Mutating a minibinder against phosphoribosylglycinamide formyltransferase

The target was a bacterial phosphoribosylglycinamide formyltransferase.

Target sequence: MKRRIAVFASGNGSNFEAIATACDTGELQAEVALMVCDRPGAPVVERAAAHGVESYVFAPREFASKADFEREIVRRLDEAGVELVCLAGYMRIVGPTLLGAYEGRIINLHPSLLPSFRGAHAIEQALDYGVKVFGVTIHWVDATLDGGRIIAQRAFGYEGHDLEELEAMIHCVEHPLYIETIARLLDGGLRDRGPAAGAAEEKKQEQPTQTNDKQ

Starting binder: MTIKELVTEKMQDMFLDAWDEFEEYLESAELEIEDNGDSTTYHFYFKFKNSDKVLHFSFTAEDNGDESEVLYDVFDFWEKVMRGLFIEVQLQ

Modelled complex:
């Protein structure tokens, strides 16, 4: 059966569009089971509808806390059978509720060659510093600052000084890299390794336990 | 509702949303709305804790602009603001 992914976005949704199109054409052997958007009225919502992708659209301010809206997100991801969460322009800090529920299953795209030029102004910092080699990084999302372990990177050379031109080139690299990386992860990159001790500590002797994690 | 009213409403909501997401890291924030006659400029200022840096974003919309183009630009601006704040937090 097709592997099920979710794409999180907040705005215009160019990476969502690329991923959904790749799924539609069969380039990516997956289904976008859910698009999650934290901004009612964002253009990505219409893109999702055009691809027949179910959306969960919410307004964070309508919830009492991040834990509250993340619980609803987790509930919907679980119902959709999502195996991998792809952040694609979702600029909220992932809180403990979502992170804990989807640990080892959340990835993000950063427009630089980490660890160089981390953070907010990666593209502009690199250009201002005079860097001639630019790129994109895809990494796991965990509780660490600036994300988790690097999964994939792609570099390209740029000799110009035009920020808008550079941003367009970066987007051209982003789309295929994200699609390739998702495909690789679904083809064996997500399997839990079942250590012999881990199998023994599983719920053989125990009832399922519900944990009330308040953040 | 006019284009100006629509954009102002969205900018006010965006400002509050950004504050709510990042308030743990912010000392203060301010939204300044500048009426230029035929256009309106929205200034977002964010001051981070433990920093003298004030992060500034601005957006100008024509009050008689095309609604679909203006809204696209509004969401593009939103992405820039949230990305900038998210990234600045990581530099702390």
């Amino acid at each position: 059966m097709k592997r099920r992914i979710a794409v999180f976005a907040s705005g215009n949704g160019s990476n969502f569009e690329a991923i959904a199109t790749a799924c539609d054409t069969g380039e990516l052997q997956a289904e976008v089971a859910l698009m999650v958007c934290d901004r009612p009225g964002a253009p990505v919502v219409e893109r999702a509808a055009a691809h027949g992708v179910e959306s969960y659209v919410f307004a964070p301010r309508e919830f009492a806390s991040k834990a509250d809206f993340e619980r609803e997100i987790v509930r919907r991801l679980d119902e959709a059978g999502v195996e991998l969460v792809c952040l694609a322009g979702y600029m909220r800090i992932v809180g403990p509720t979502l992170l804990g529920a989807y640990e080892g299953r959340i990835i993000n795209l950063h427009p630089s060659l980490l660890p160089s030029f981390r953070g907010a102004h990666a593209i502009e910092q690199a250009l201002d510093y005079g860097v001639k080699v630019f790129g994109v990084t895809i990494h796991w999302v965990d509780a660490t600052l600036d994300g988790g372990r690097i999964i994939a990177q792609r570099a390209f050379g740029y000799e110009g000084h035009d920020l808008e031109e550079l941003e367009a080139m970066i987007h051209c690299v982003e789309h295929p890299l994200y699609i390739e990386t998702i495909a690789r992860l679904l083809d064996g990159g997500l399997r839990d390794r079942g250590p012999a001790a881990g199998a023994a500590e599983e719920k053989k002797q125990e009832q399922p336990t519900q944990t009330n994690d308040k953040q | 509702m006019t284009i100006k009213e629509l954009v102002t409403e969205k900018m006010q909501d965006m400002f509050l949303d950004a504050w709510d997401e990042f308030e743990e890291y912010l000392e203060s924030a301010e939204l300044e709305i500048e009426d230029n006659g035929d256009s309106t400029t929205y200034h977002f200022y964010f001051k981070f804790k433990n920093s003298d840096k004030v992060l500034h974003f601005s957006f100008t919309a024509e009050d008689n602009g095309d609604e679909s183009e203006v809204l696209y630009d509004v969401f593009d601006f939103w992405e820039k603001v949230m990305r900038g704040l998210f990234i600045e937090v990581q530099l702390q």

Every structure described here, and every gain, loss or tie, was computed rather than measured.

The first step, p.Ile87Gln in the binder's second helix, was favored by the calculation. Isoleucine had rested against the target's Gly119, and glutamine reached His110 as well, suggesting that a longer, polar side chain suited this spot. Elsewhere, binder Lys80 gained a salt bridge to target Glu167, and binder Tyr25 and Val89 settled against target Leu145. This design became the template.

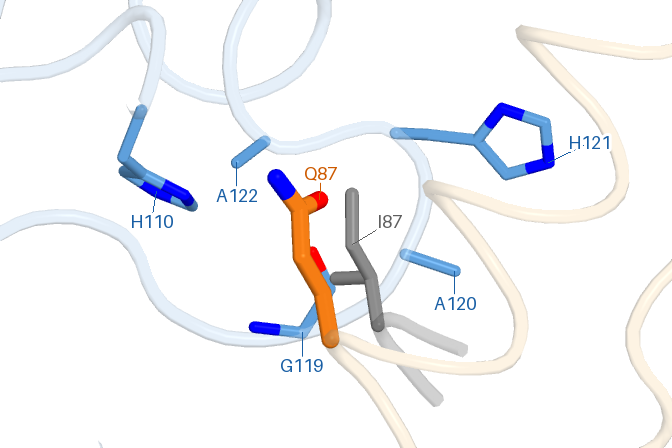
p.Ile87Gln near target His110 and Gly119, with the old side chain in gray, the new one in orange and target residues in blue. Throughout, dashed lines are the polar contacts of just the one model drawn; the discussion ignores those that don't recur across predictions.

Next came p.Tyr72Leu, which the calculation disfavored. In the second helix, tyrosine had lain against the target's Asn12 and made a backbone hydrogen bond to it. The smaller leucine found no lasting partner in this model, which may explain the decline.

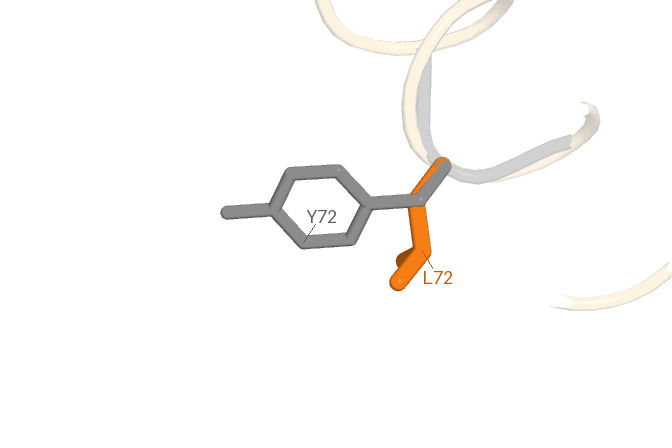
p.Tyr72Leu, with the old binder overlaid on the new pose and no target residue near enough to draw.

The pair p.Glu79Gln + p.Met82Trp, both in the second helix, was strongly disfavored. Glu79 had hydrogen bonded to the backbone of target Gly11 and Asn12, the kind of loop that often cradles a negative charge. Neutral glutamine lay against target Met91 instead. Tryptophan kept methionine's contacts with target Met91 and Arg92 and added Arg39, while binder Asp13 lost its salt bridge to that arginine. Either mutation could have been responsible.

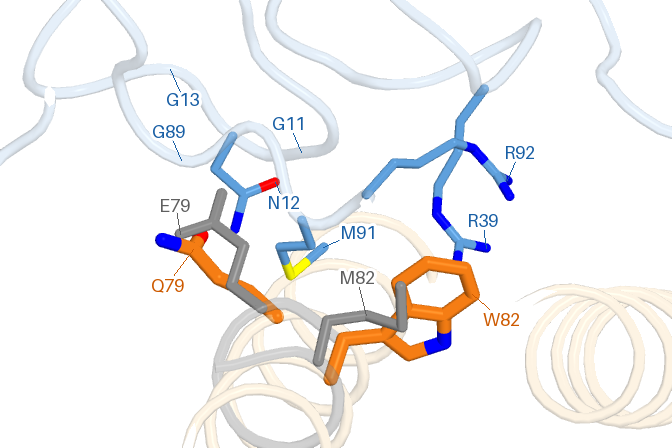
p.Glu79Gln + p.Met82Trp among target Gly11, Asn12, Arg39, Met91 and Arg92.

With p.Leu55Phe + p.Gln87His, the calculation went against the design. Phenylalanine, on the third strand, touched the target's Ala120 as leucine had. Histidine stayed against target His110 and Gly119 and even added a hydrogen bond to His110, so the contacts did not explain the result.

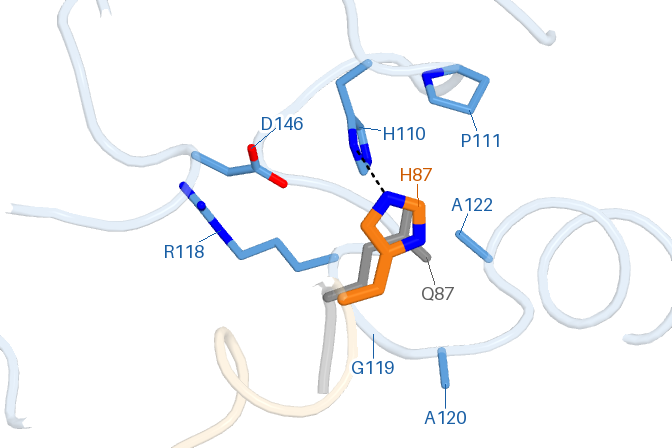
p.Gln87His beside target His110 and Gly119.

The calculation heavily disfavored p.Met14Gln. This methionine in the first helix had leaned on the target's Arg39, which glutamine only grazed. The binder's third strand also lost its contacts with target Ala120 and His121. A hydrophobic residue here may have helped seat the binder as a whole.

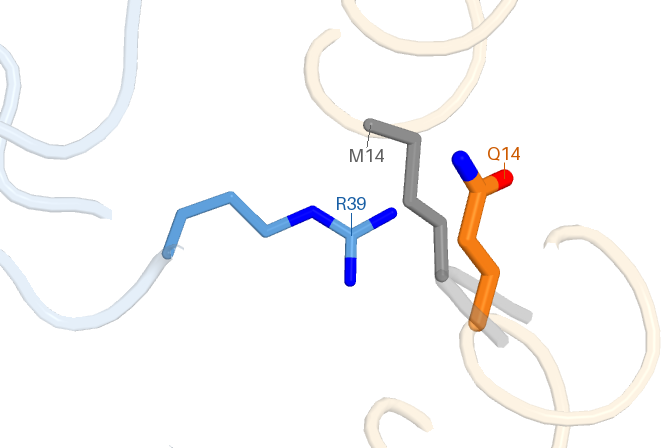
p.Met14Gln next to target Arg39.

The step p.Phe57Thr + p.Arg83Trp was disfavored by a wide margin. On the third strand, the short threonine gave up phenylalanine's contact with target His121, and its neighbors let go of target Ala120 and His121. In the second helix, tryptophan kept arginine's contact with target Met91 but not with Pro111. The two effects could not be separated.

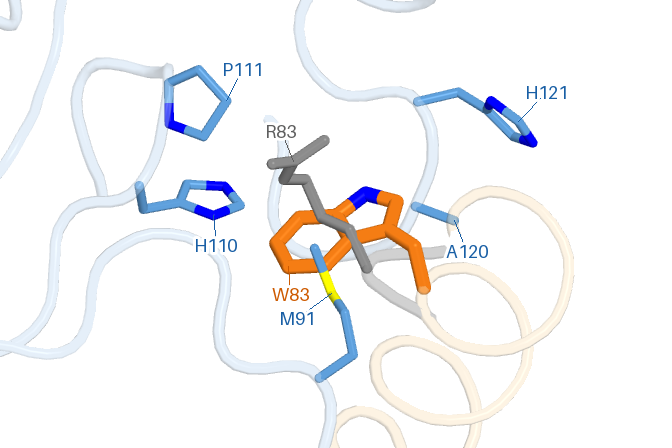
p.Arg83Trp near target Met91 and Pro111.

Then p.Glu79Ile + p.Glu88Val was disfavored. Both glutamates in the second helix had hydrogen bonded to the target's backbone, Glu79 at Gly11 and Asn12, and Glu88 at Ala120. Hydrocarbon side chains cannot do this: isoleucine merely brushed target Ser10 and Gly11, and valine had no regular contact. The binder also shifted, breaking the salt bridges from its Asp13 and Asp17 to target Arg39.

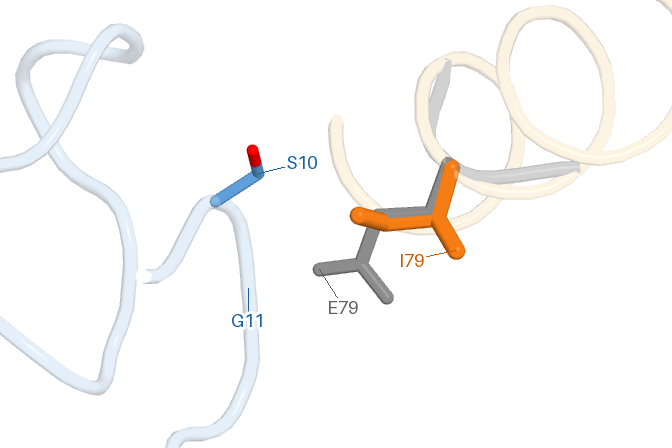
p.Glu79Ile near target Ser10 and Gly11, with the old binder overlaid on the new pose.

The mutation p.Asp20Gly was sharply disfavored by the calculation. Glycine removed the first helix's salt bridge from this position to target Arg61, and although binder Asp13 picked up that arginine, it did not make up the loss. Glycine also tends to loosen helices, so both charge and stability may have mattered.

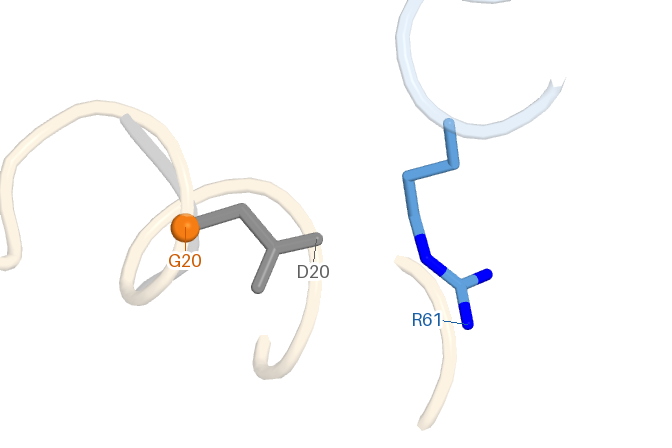
p.Asp20Gly opposite target Arg61.

The calculation disfavored p.Asp17Gln. From the first helix, aspartate had formed salt bridges with the target's Arg39 and Arg92. Glutamine managed a hydrogen bond to Arg92 and touched target Arg61, but a neutral amide was apparently a poor substitute for an acid among these positive charges.

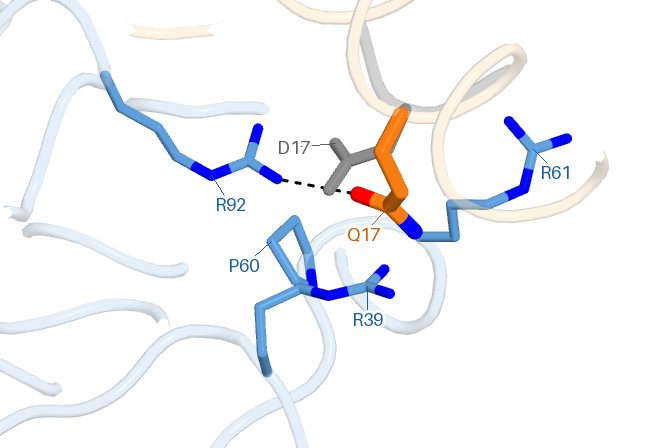
p.Asp17Gln among target Arg39, Arg61 and Arg92.

The following step, p.Asp76Asn + p.Leu91Val in the second helix, was disfavored. Asp76 had only skimmed the target's Asn12, a contact asparagine dropped, and valine met target Arg118 and Gly119 just as leucine had. The clearer changes were indirect: binder Glu79 lost its hydrogen bonds to target Gly11 and Asn12, and binder Lys80 its salt bridge to target Glu167.

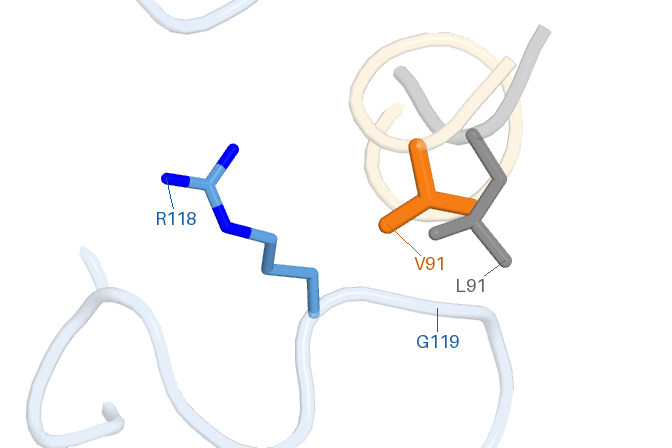
p.Leu91Val beside target Arg118 and Gly119.

For p.Asp13Trp + p.Glu21Ala, the result was strongly unfavorable, and the complex could not be modelled with confidence. In the template's first helix, Asp13 had paired with target Arg39, while Glu21 had paired with target Lys66 and Arg92 and hydrogen bonded to the backbone of Ile93. Removing both acids plausibly cost the helix its anchorage, though each one's share was unknown.

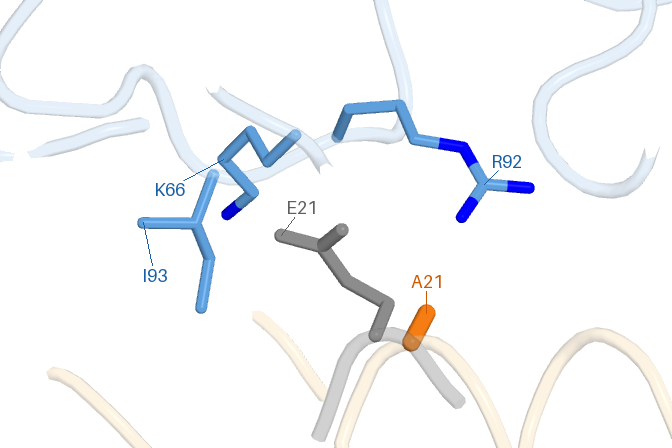
p.Glu21Ala with target Lys66, Arg92 and Ile93.

The calculation favored p.Leu55Ile + p.Phe75Tyr. On the third strand, isoleucine only lightly touched target Ala120 and His121, where leucine had sat against Ala120. In the second helix, tyrosine kept phenylalanine's contacts with target Gly11, Ala42 and Pro43 but not with Arg39 or Gly41. These contacts offered no clear reason for the gain, and neither mutation could be credited alone. Both were carried into the new template.

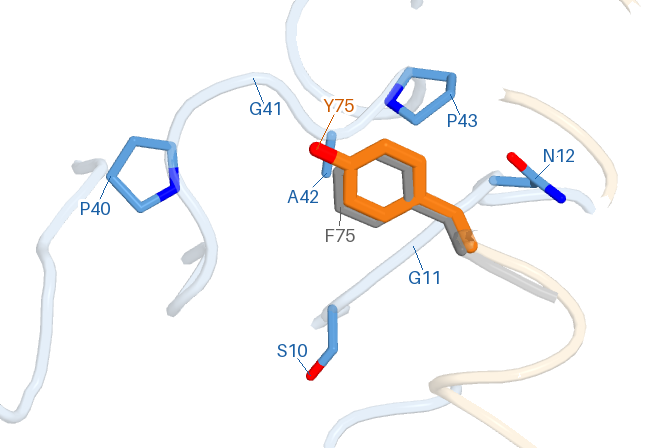
p.Phe75Tyr by target Gly11, Ala42 and Pro43.

The calculation was essentially indifferent to p.Met14Phe. Phenylalanine lay against the target's Arg39 as methionine had, although binder Asp13 lost its salt bridge there. Together with the glutamine result, this suggested that position 14 needed hydrophobic bulk more than a particular shape. The template kept methionine.

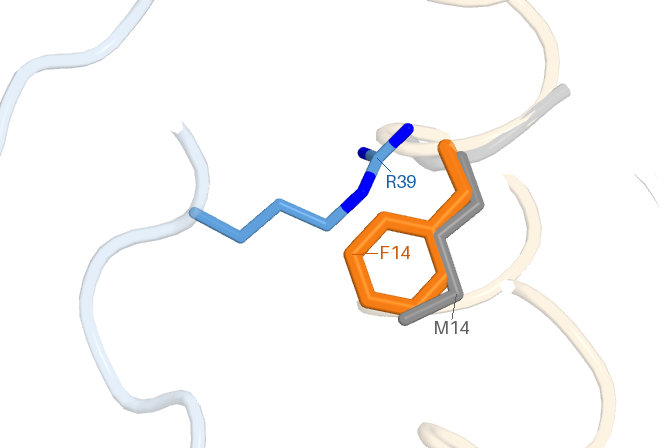
p.Met14Phe next to target Arg39.

With p.Leu16Arg, the outcome was about even, and the template stayed as it was. Arginine preserved leucine's contact from the first helix to target Arg61, despite bringing like charges together. Its long, flexible side chain may have supplied similar packing while nearby acids softened the repulsion.

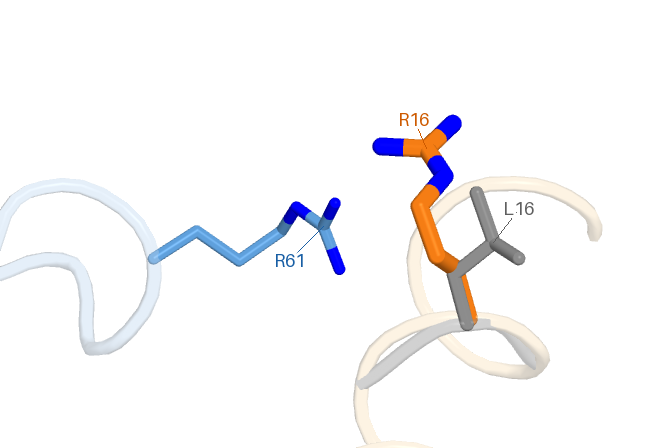
p.Leu16Arg alongside target Arg61.

The step p.Tyr72Leu + p.Asp73Lys was neither favored nor disfavored, and was not kept. Leucine again left the target's Asn12, but this time found Pro43, a reasonable hydrophobic partner. Binder position 73 had no stable contact before or after. The new packing might explain why leucine was now tolerated, but both the template and the accompanying mutation differed from the earlier attempt.

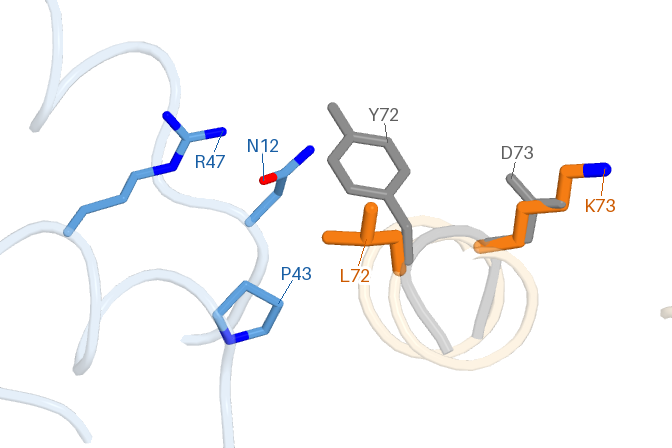
p.Tyr72Leu + p.Asp73Lys near target Asn12, Pro43 and Arg47.

The pair p.Phe57Val + p.Gln90Ala made little difference to the calculation, leaving the template unchanged. Valine, like threonine before it, lost contact with target His121. At the end of the second helix, alanine still touched target Leu145 but lost the hydrogen bonds to Arg118 and Leu145. Binder Phe86 gained packing against target Arg92 and Leu145, perhaps in compensation. Losing the His121 contact was therefore not always costly.

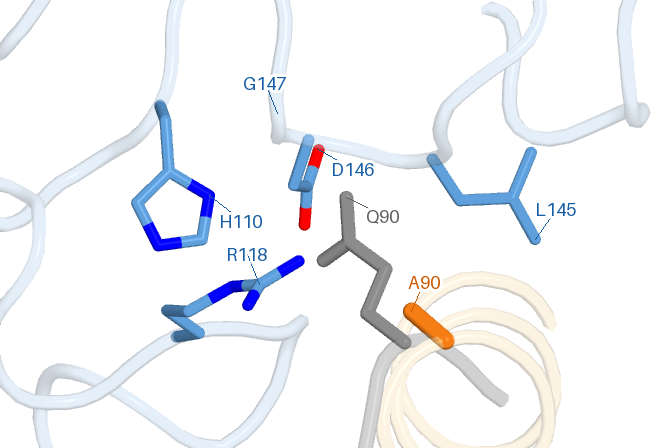
p.Gln90Ala near target Arg118 and Leu145.

The mutation p.Met82Arg was heavily disfavored by the calculation. Methionine had nestled against the target's Met91 and Arg92. Arginine kept the Met91 contact and gained a salt bridge to target Asp38 and a hydrogen bond to the backbone of target Tyr90, but it placed a positive charge beside Arg92. The binder moved, and its Asp17 parted from target Arg39. Repulsion and displacement seemed to outweigh the new bonds.

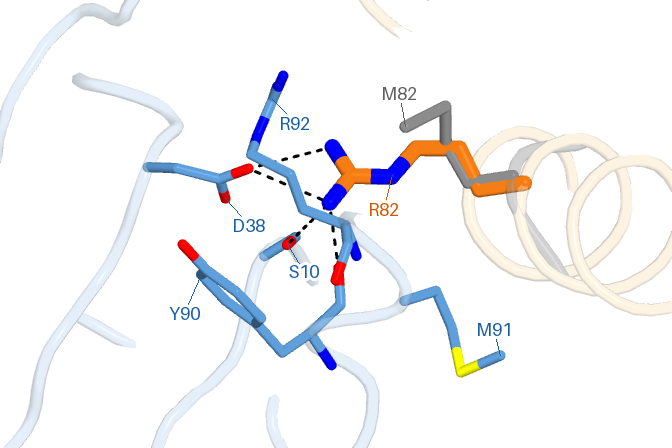
p.Met82Arg among target Asp38, Tyr90, Met91 and Arg92.

The best design carried p.Leu55Ile + p.Phe75Tyr + p.Ile87Gln. The calculation strongly favored it over the starting binder and modelled its interface with confidence.

Final binder: MTIKELVTEKMQDMFLDAWDEFEEYLESAELEIEDNGDSTTYHFYFKFKNSDKVIHFSFTAEDNGDESEVLYDVYDFWEKVMRGLFQEVQLQ

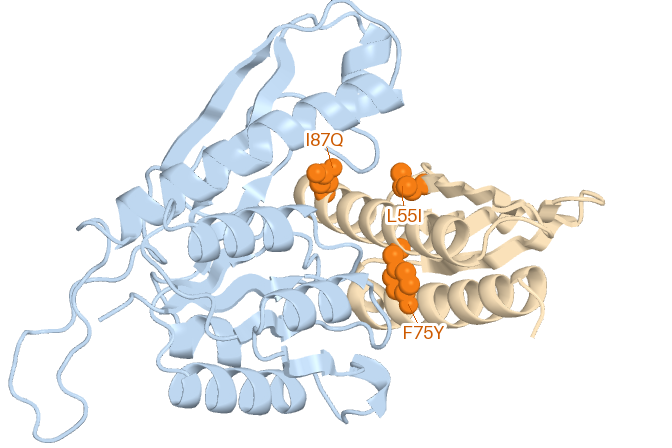
The final complex, with the target in pale blue, the binder in pale orange and the mutated side chains as orange spheres.

Taken together, the predictions favored an acidic first helix, with binder Asp13, Asp17, Asp20 and Glu21 facing the target's Arg39, Arg61, Lys66 and Arg92. Single mutations supported Asp17 and Asp20 most directly. On the same helix, position 14 did best with a large hydrophobic side chain, while position 16 accepted leucine or arginine.

Along the second helix, the predictions favored glutamate at binder position 79 for the target's Gly11 and Asn12 loop, although it was only ever replaced in pairs. They also preferred methionine at 82 against target Met91 and Arg92, and glutamine at 87 against target His110 and Gly119. Tyrosine at 75, by target Ala42 and Pro43, was favored together with isoleucine at 55. Binder positions 57, 72 and 90 tolerated change in some combinations.

The changes to avoid, by these predictions, were stripping acids that met the target's basic residues or backbone, putting glutamine at binder position 14, and placing arginine at 82, where even a new salt bridge came with a far less favored design.